Student: Which surface of this Flavobacteriales alanine racemase does the minibinder cover?

The target is: MQSNWWKINPKTHIDTPFLAVYSERMKFNIEKLIASVHGDTQRLRPHIKTHKIGQVLDLFKKYKIDKVKCATIAEAELSAMHHISDVLLAYQPVGPKCNRWIQLIKKYPKTHFSTIVDSIEVAEKLAILAQENNLTLNIYLDINTGMNR

The starting binder is: GKKRKIPKEKFEKTKKEAKKRFYEAADKIKNEKAKKALKEAADILVKLPGPVKMHVRFVDSDESVDETIALKPIIKKNGKVKVEIDIIEEEDN

The two are predicted to dock like this:
Amino acid sequence: MQSNWWKINPKTHIDTPFLAVYSERMKFNIEKLIASVHGDTQRLRPHIKTHKIGQVLDLFKKYKIDKVKCATIAEAELSAMHHISDVLLAYQPVGPKCNRWIQLIKKYPKTHFSTIVDSIEVAEKLAILAQENNLTLNIYLDINTGMNR
Amino acid sequence: GKKRKIPKEKFEKTKKEAKKRFYEAADKIKNEKAKKALKEAADILVKLPGPVKMHVRFVDSDESVDETIALKPIIKKNGKVKVEIDIIEEEDN
């Protein structure tokens, strides 16, 4: 069921500019996500984008969503700065990004970080760097099996 | 506080045991693509230096997760390593 979430409630006086309307939209979307898992927020790992990250992360924490995924190391760092417990980099870091990733993990030891890898060369480079920094490497291999029902 | 380092020799023994358990789990899977991929993940794990936690997720073409098999080394007090196999469901957004 779609709703007209973009419309301002005519009974609510909006003295605050565009930000107040934006905040209600974000709350509605988060509540819809929580409803989709019947309140079990531990099943959620929403995708984080830089332009939304500060306000959205604070709302996620308020709603007890503590797992996120993101596309850049900068987004992963900002998530850790906002005390998100579990951050997945849904992008394979290559080249100099491998060291940047390891240094991020080292900088935020209270945050669980993981990344997707899809080549042995990247996995080896990350593992060597993690070992040199006394870290355990956490990686995901996604396998597309076509096992939809 | 930092966790204690695990000696290099123990990590290598752990990975060999994990590979064995990956192969045992893979032999129970009927889907040939998934079986092959899990065995390849096990082969990768043995080649990686140091402690690594590797998760294998089965996803469909729409990036929905059908099943996640997590292989988690647990170091027991006697120095032996247990590899747990978990089935995990997560919603992708």
């Amino acid at each position: 069921m779609q709703s007209n979430w973009w419309k301002i409630n005519p009974k609510t006086h909006i003295d605050t500019p565009f930000l107040a309307v934006y905040s209600e939209r974000m709350k509605f979307n988060i509540e819809k996500l929580i409803a989709s898992v019947h309140g079990d927020t531990q099943r959620l790992r929403p995708h984080i984008k830089t332009h939304k990250i500060g306000q959205v992360l604070d709302l996620f924490k308020k709603y007890k969503i503590d797992k996120v995924k993101c596309a850049t190391i900068a987004e992963a760092e900002l998530s850790a700065m906002h005390h998100i417990s579990d951050v997945l980099l849904a992008y394979q870091p290559v080249g100099p990004k491998c060291n940047r990733w390891i240094q991020l993990i080292k900088k935020y030891p209270k945050t669980h970080f993981s990344t997707i890898v899809d080549s042995i060369e990247v996995a080896e480079k990350l593992a060597i760097l993690a070992q040199e920094n006394n870290l355990t490497l956490n990686i995901y291999l996604d396998i597309n099996t076509g096992m939809n029902r | 506080g930092k966790k204690r380092k695990i000696p290099k020799e123990k990590f290598e023994k752990t990975k060999k045991e994990a590979k064995k358990r990956f192969y045992e789990a893979a032999d129970k899977i009927k889907n040939e693509k998934a079986k092959k991929a899990l065995k390849e993940a096990a082969d990768i794990l043995v080649k990686l230096p140091g402690p690594v936690k590797m998760h294998v997720r089965f996803v469909d073409s729409d990036e929905s997760v059908d099943e996640t098999i997590a292989l988690k080394p647990i170091i027991k007090k006697n120095g032996k390593v247990k590899v747990e196999i978990d089935i995990i469901e997560e919603e992708d957004n």

Tutor: Mainly an exposed strand edge. Binder residues 51 to 59 form backbone hydrogen bonds along target L137 to T145. Binder I44, L48 and P49 cover the neighboring helix, while the acidic tail reaches target R43, R45 and K69. All structures here are modeled, so every binding effect is a prediction, not a measurement.

Student: How would K33S, A34I, G50N and N93S change the interaction with the target?

Tutor: They would be expected to weaken it, so the start remains our baseline. The variant has no reliable placement on the target. None of the original residues does more than graze it, so the contacts don't explain the loss.

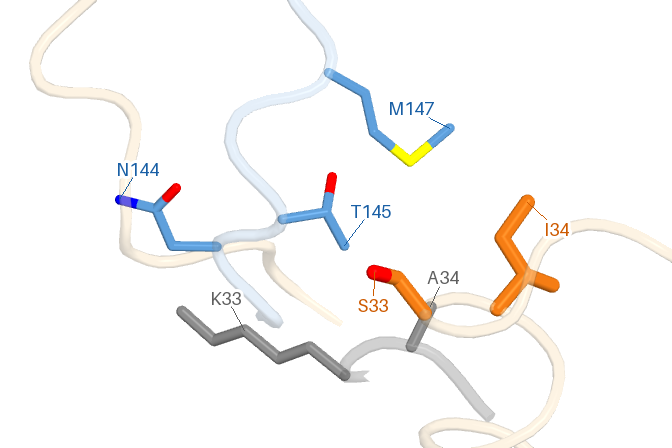
K33S and A34I overlaid on the baseline pose near target N144, T145 and M147, with old side chains gray, new ones orange and target residues blue. Here and below, any dashes link polar atoms that lie close in one sampled model; the text counts only contacts that most of the models share.

Student: Is binding preserved, improved, or reduced following K33I, I44V and K53P?

Tutor: Reduced, in the prediction, with no dependable pose. Binder I44 touches target I120, and K53 pairs with the backbone of target L137 and I139. Proline lacks the amide hydrogen that pairing needs, making it the likeliest cause.

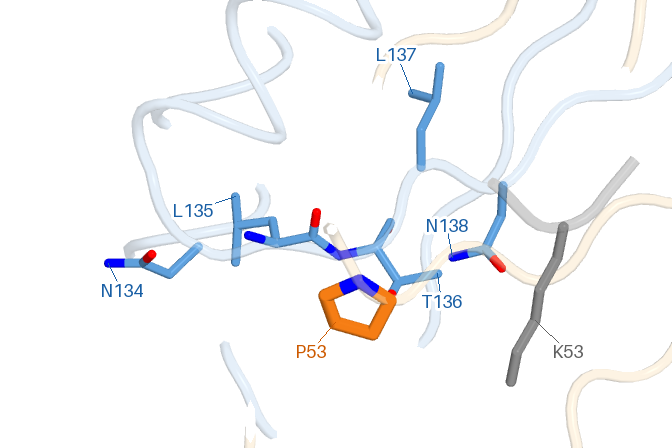
K53P overlaid on the baseline pose beside target T136, L137 and N138.

Student: Is binding gained or reduced with A37W, F58L, D60N and E89K?

Tutor: Gained, as modeled, and this becomes the baseline. W37 offers target I143 a larger hydrophobic surface than alanine does, while L58 loses I143 but keeps T145. Residue 60 moves from target N148 to M147 and R149, and K89 brushes R43. Binder S61 gains a backbone bond to target M147 as N31 loses touch with it. No mutation can be credited alone.

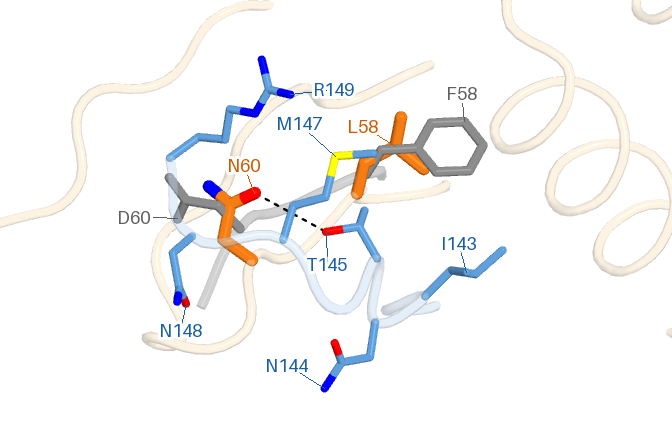
D60N and F58L near target I143, T145, M147 and R149.

Student: How would V59G and E90A change the interaction?

Tutor: They would weaken predicted binding, leaving the pose uncertain. Binder V59 bonds to the backbone of target I143 and T145, and flexible glycine may loosen that pairing. E90A also removes a salt bridge to target R45.

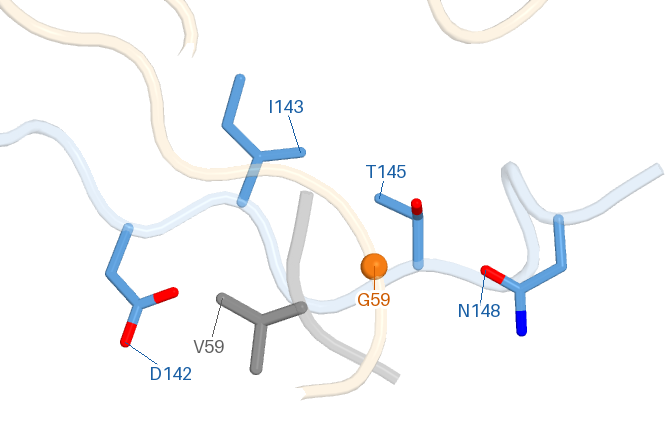
V59G beside target D142, I143 and T145.

Student: Is binding preserved, improved, or reduced following R57D and D92E?

Tutor: Predicted binding is reduced, and no convincing complex forms. Binder R57 lies against target I116 and Y140 and forms a salt bridge with D142, which aspartate would probably repel. D92E seems milder, since it keeps the charge that pairs with target K69.

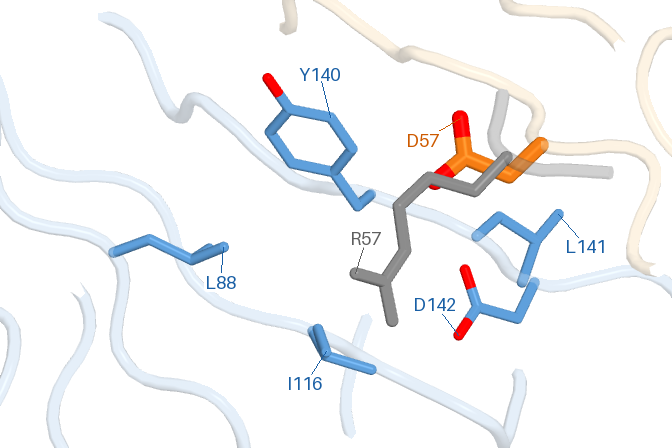
R57D among target I116, Y140 and D142.

Student: Is binding gained or reduced with K53L, L58F and N60D?

Tutor: A large gain is predicted, and all three enter the baseline. L53 keeps lysine's backbone bonds and its contact with target T136, where an uncharged side chain may sit more comfortably. The other two restore starting residues: F58 regains target I143, and D60 now forms a salt bridge with R149. The pose also shifts, bringing binder I6 and F11 against target L135 and Q131, so the cause is hard to isolate.

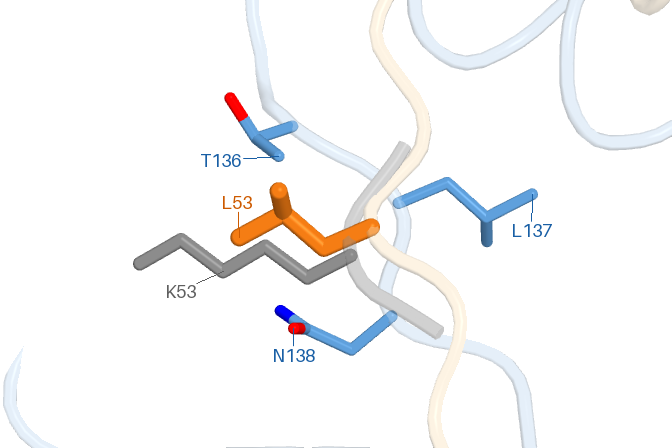
K53L beside target T136, L137 and N138.

Student: How would W37A and I88T change the interaction?

Tutor: They would weaken it greatly, by the prediction. Alanine still reaches target I143 but presumably buries less of it than tryptophan, and T88 loses isoleucine's contact with target R43. The binder shifts, giving up the contacts made by its I6 and F11. Either mutation could be responsible.

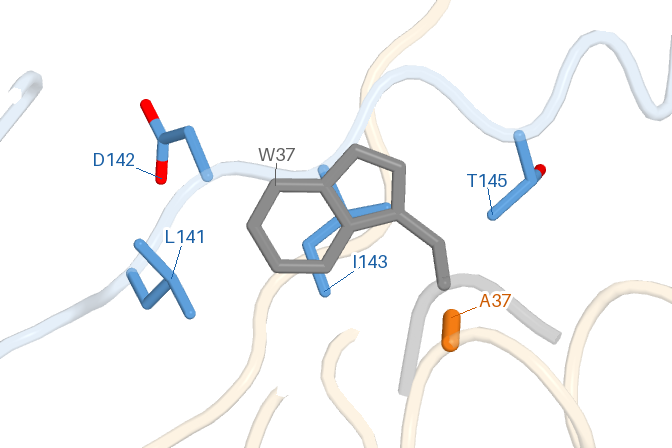
W37A near target L141, I143 and T145.

Student: Is binding preserved, improved, or reduced following G50Y, S64E and K89Y?

Tutor: Sharply reduced in the model, with no trustworthy pose. Binder G50 and S64 have little or no target contact. K89, however, now nestles among target L33, S36, V37 and L44, hydrogen bonding to S36 and pairing with the backbone of R43 and R45. A rigid ring may not fit where slender lysine does.

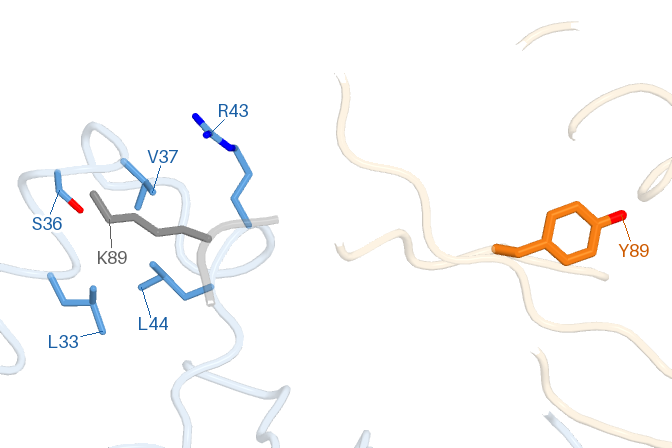
K89Y overlaid on the baseline pose among target L33, S36, V37 and L44.

Student: Is binding gained or reduced with K5L, V52M and R57N?

Tutor: Much reduced, the prediction says, and the binder's position is unresolved. In the baseline, K5 touches target N134, and V52 meets A127, L137 and I139. Methionine might crowd that patch, while asparagine lacks the length and charge that let R57 cross target Y140 and pair with D142.

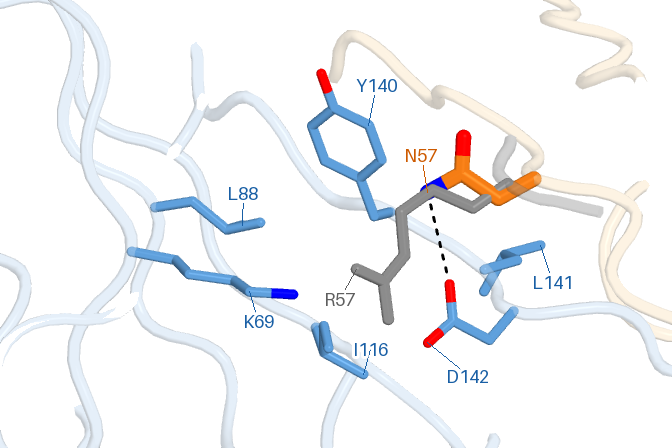
R57N among target K69, L88, Y140 and D142.

Student: How would H55Y and D60S change the interaction?

Tutor: They would strengthen predicted binding, giving a new baseline. Y55 retains histidine's contacts with target N138, I139 and Y140, but reaches H112 and hydrogen bonds there instead of to N138. S60 gives up the salt bridge to target R149 and only skims T145 and G146. Tyrosine's reach is the more plausible benefit, though the two mutations aren't separated.

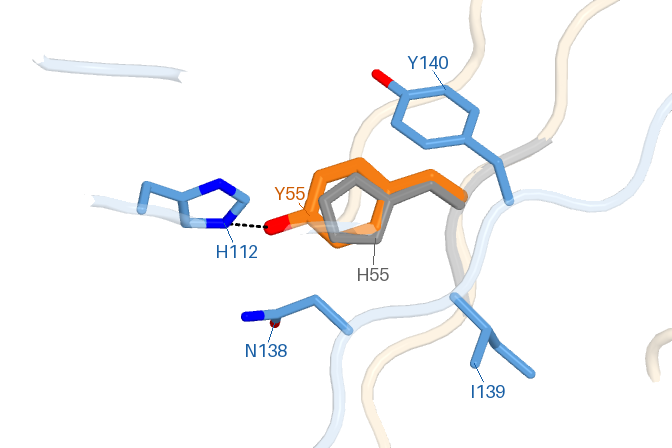
H55Y beside target H112, N138, I139 and Y140.

Student: Is binding preserved, improved, or reduced following L53F, V59F, S61G and E63Y?

Tutor: Greatly reduced, as computed, although the strand pairing survives. F53 makes leucine's contacts, F59 adds one with target I143, and positions 61 and 63 remain peripheral. Elsewhere, binder L38 loses target I143, and R57 no longer rests against L88 and D142. Extra bulk may disturb neighboring side chains, but the contacts only partly explain so large a drop.

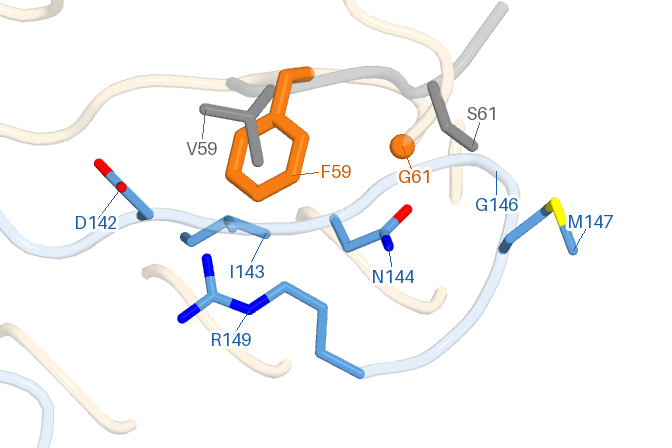
V59F and S61G near target D142, I143, N144 and M147.

Student: Is binding gained or reduced with L38Y, Y55W, R57M and E91F?

Tutor: A steep reduction is predicted, without a settled pose. Methionine cannot keep arginine's salt bridge to target D142, and tryptophan lacks tyrosine's hydroxyl for H112. Y38 may also crowd target I143, where leucine fits. Binder E91 has only glancing contacts to lose.

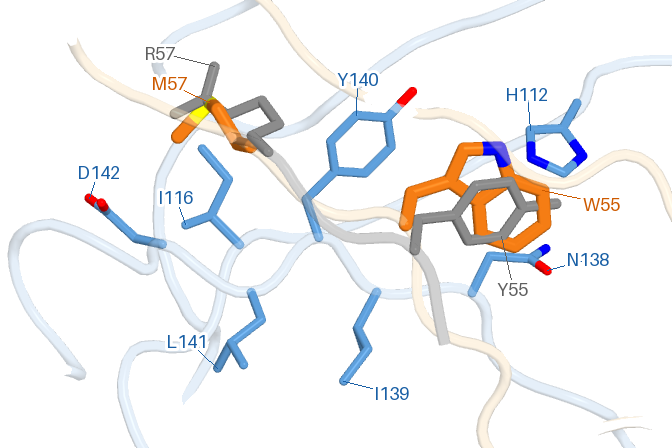
R57M and Y55W near target H112, Y140 and D142.

Student: How would L53K, V59N, I75L and K89E change the interaction?

Tutor: They would be expected to weaken it severely, and no reliable complex emerges. Polar residues replace L53 beside target T136 and V59 beside D142 and N144. Glutamate at 89 offers less hydrocarbon than lysine to target L33, V37 and L44. Any of these could matter, whereas binder I75 has no steady contact with the target.

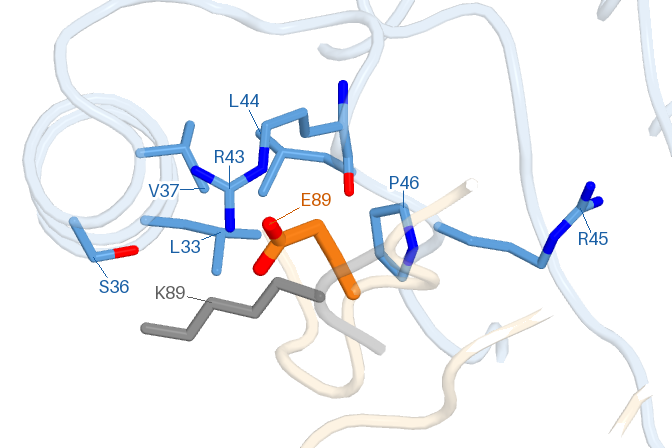
K89E overlaid on the baseline pose among target L33, S36, V37 and L44.

Student: Is binding preserved, improved, or reduced following N31D, V52I and R57M?

Tutor: Strongly reduced in the prediction, with the placement in doubt. Binder N31 only grazes target T145, and V52I adds a little bulk against L137 and I139. Losing the salt bridge to target D142 is again the suspect, although R57 never changes alone.

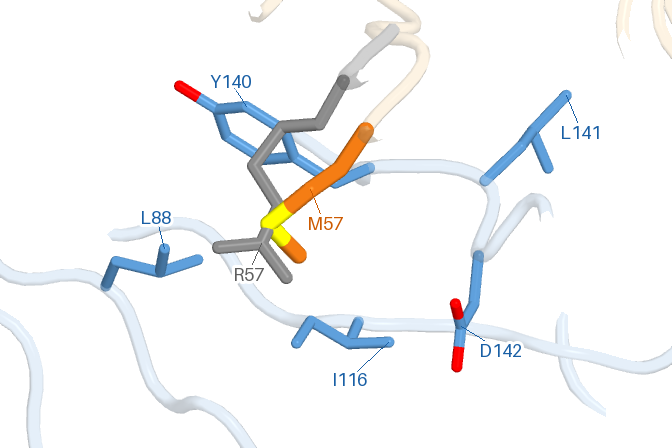
R57M among target L88, Y140 and D142.

Student: Is binding gained or reduced with Y55E and K89F?

Tutor: Modeled binding falls a long way, and the pose is undetermined. Glutamate removes the ring lying against target H112 and Y140. Phenylalanine's side chain cannot hydrogen bond to target S36 and, like tyrosine at 89, may be too wide.

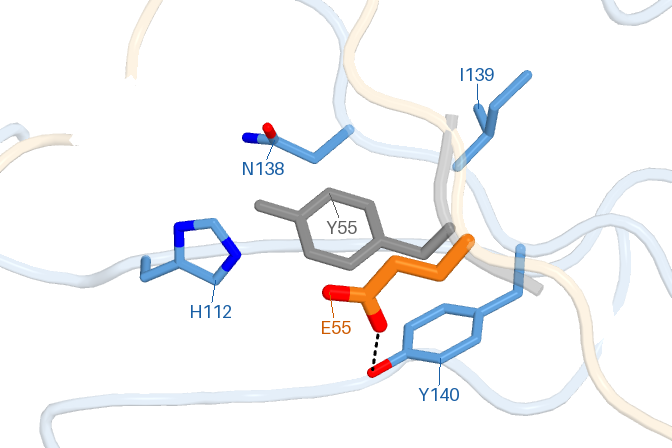
Y55E beside target H112, N138 and Y140.

Student: How would P49E, Y55H and V59N change the interaction?

Tutor: They would weaken predicted binding considerably, though the strands stay paired. E49 loses proline's contacts with target A127 and I128, and H55 retreats from H112 to bond with N138. N59 trades valine's packing against target D142 and N144 for a hydrogen bond to D142, which apparently cannot offset the combined losses.

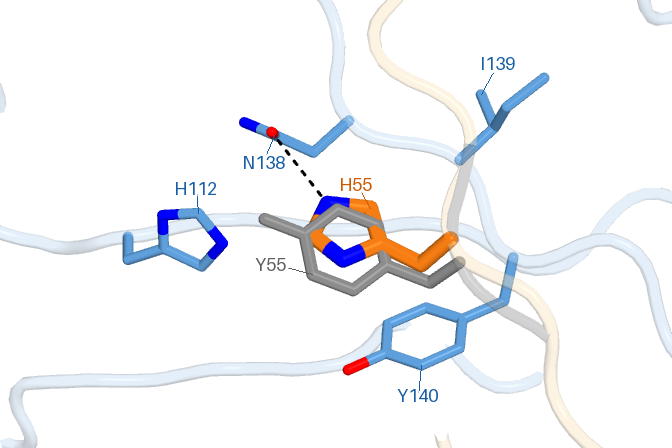
Y55H beside target H112, N138 and Y140.

Student: Which design comes out best overall?

Tutor: The baseline carrying A37W, K53L, H55Y, D60S and E89K. It has a confidently modeled interface and is predicted to bind far better than the start.

Its sequence is: GKKRKIPKEKFEKTKKEAKKRFYEAADKIKNEKAKKWLKEAADILVKLPGPVLMYVRFVSSDESVDETIALKPIIKKNGKVKVEIDIIKEEDN

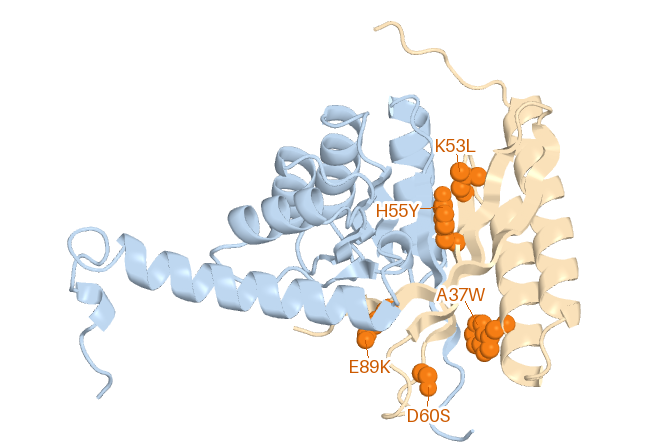
The final complex, with the target pale blue, the binder pale orange and side chains that differ from the start as orange spheres.

Student: What does this target want from a binder?

Tutor: The predictions favor an unbroken strand paired with target L137 to T145. Because the mutations come in groups, the side-chain preferences are inferences. Along that strand, they point to leucine at 53 beside target T136, tyrosine at 55 reaching H112, arginine at 57 pairing with D142, and compact valine at 59.

Around it, they favor hydrophobic cover for target I143 from binder W37, L38 and F58, with P49 against the target helix. At the second patch, binder I88 rests against target R43, while K89 lies among L33, V37 and L44 and bonds to S36.

They argue against proline or glycine within the pairing strand, losing the positive charge at 57, rings or an acid at 89, and bulky or polar replacements at 59. Even with the backbone pairing intact, predicted binding can fall sharply when the surrounding side chains lose their fit.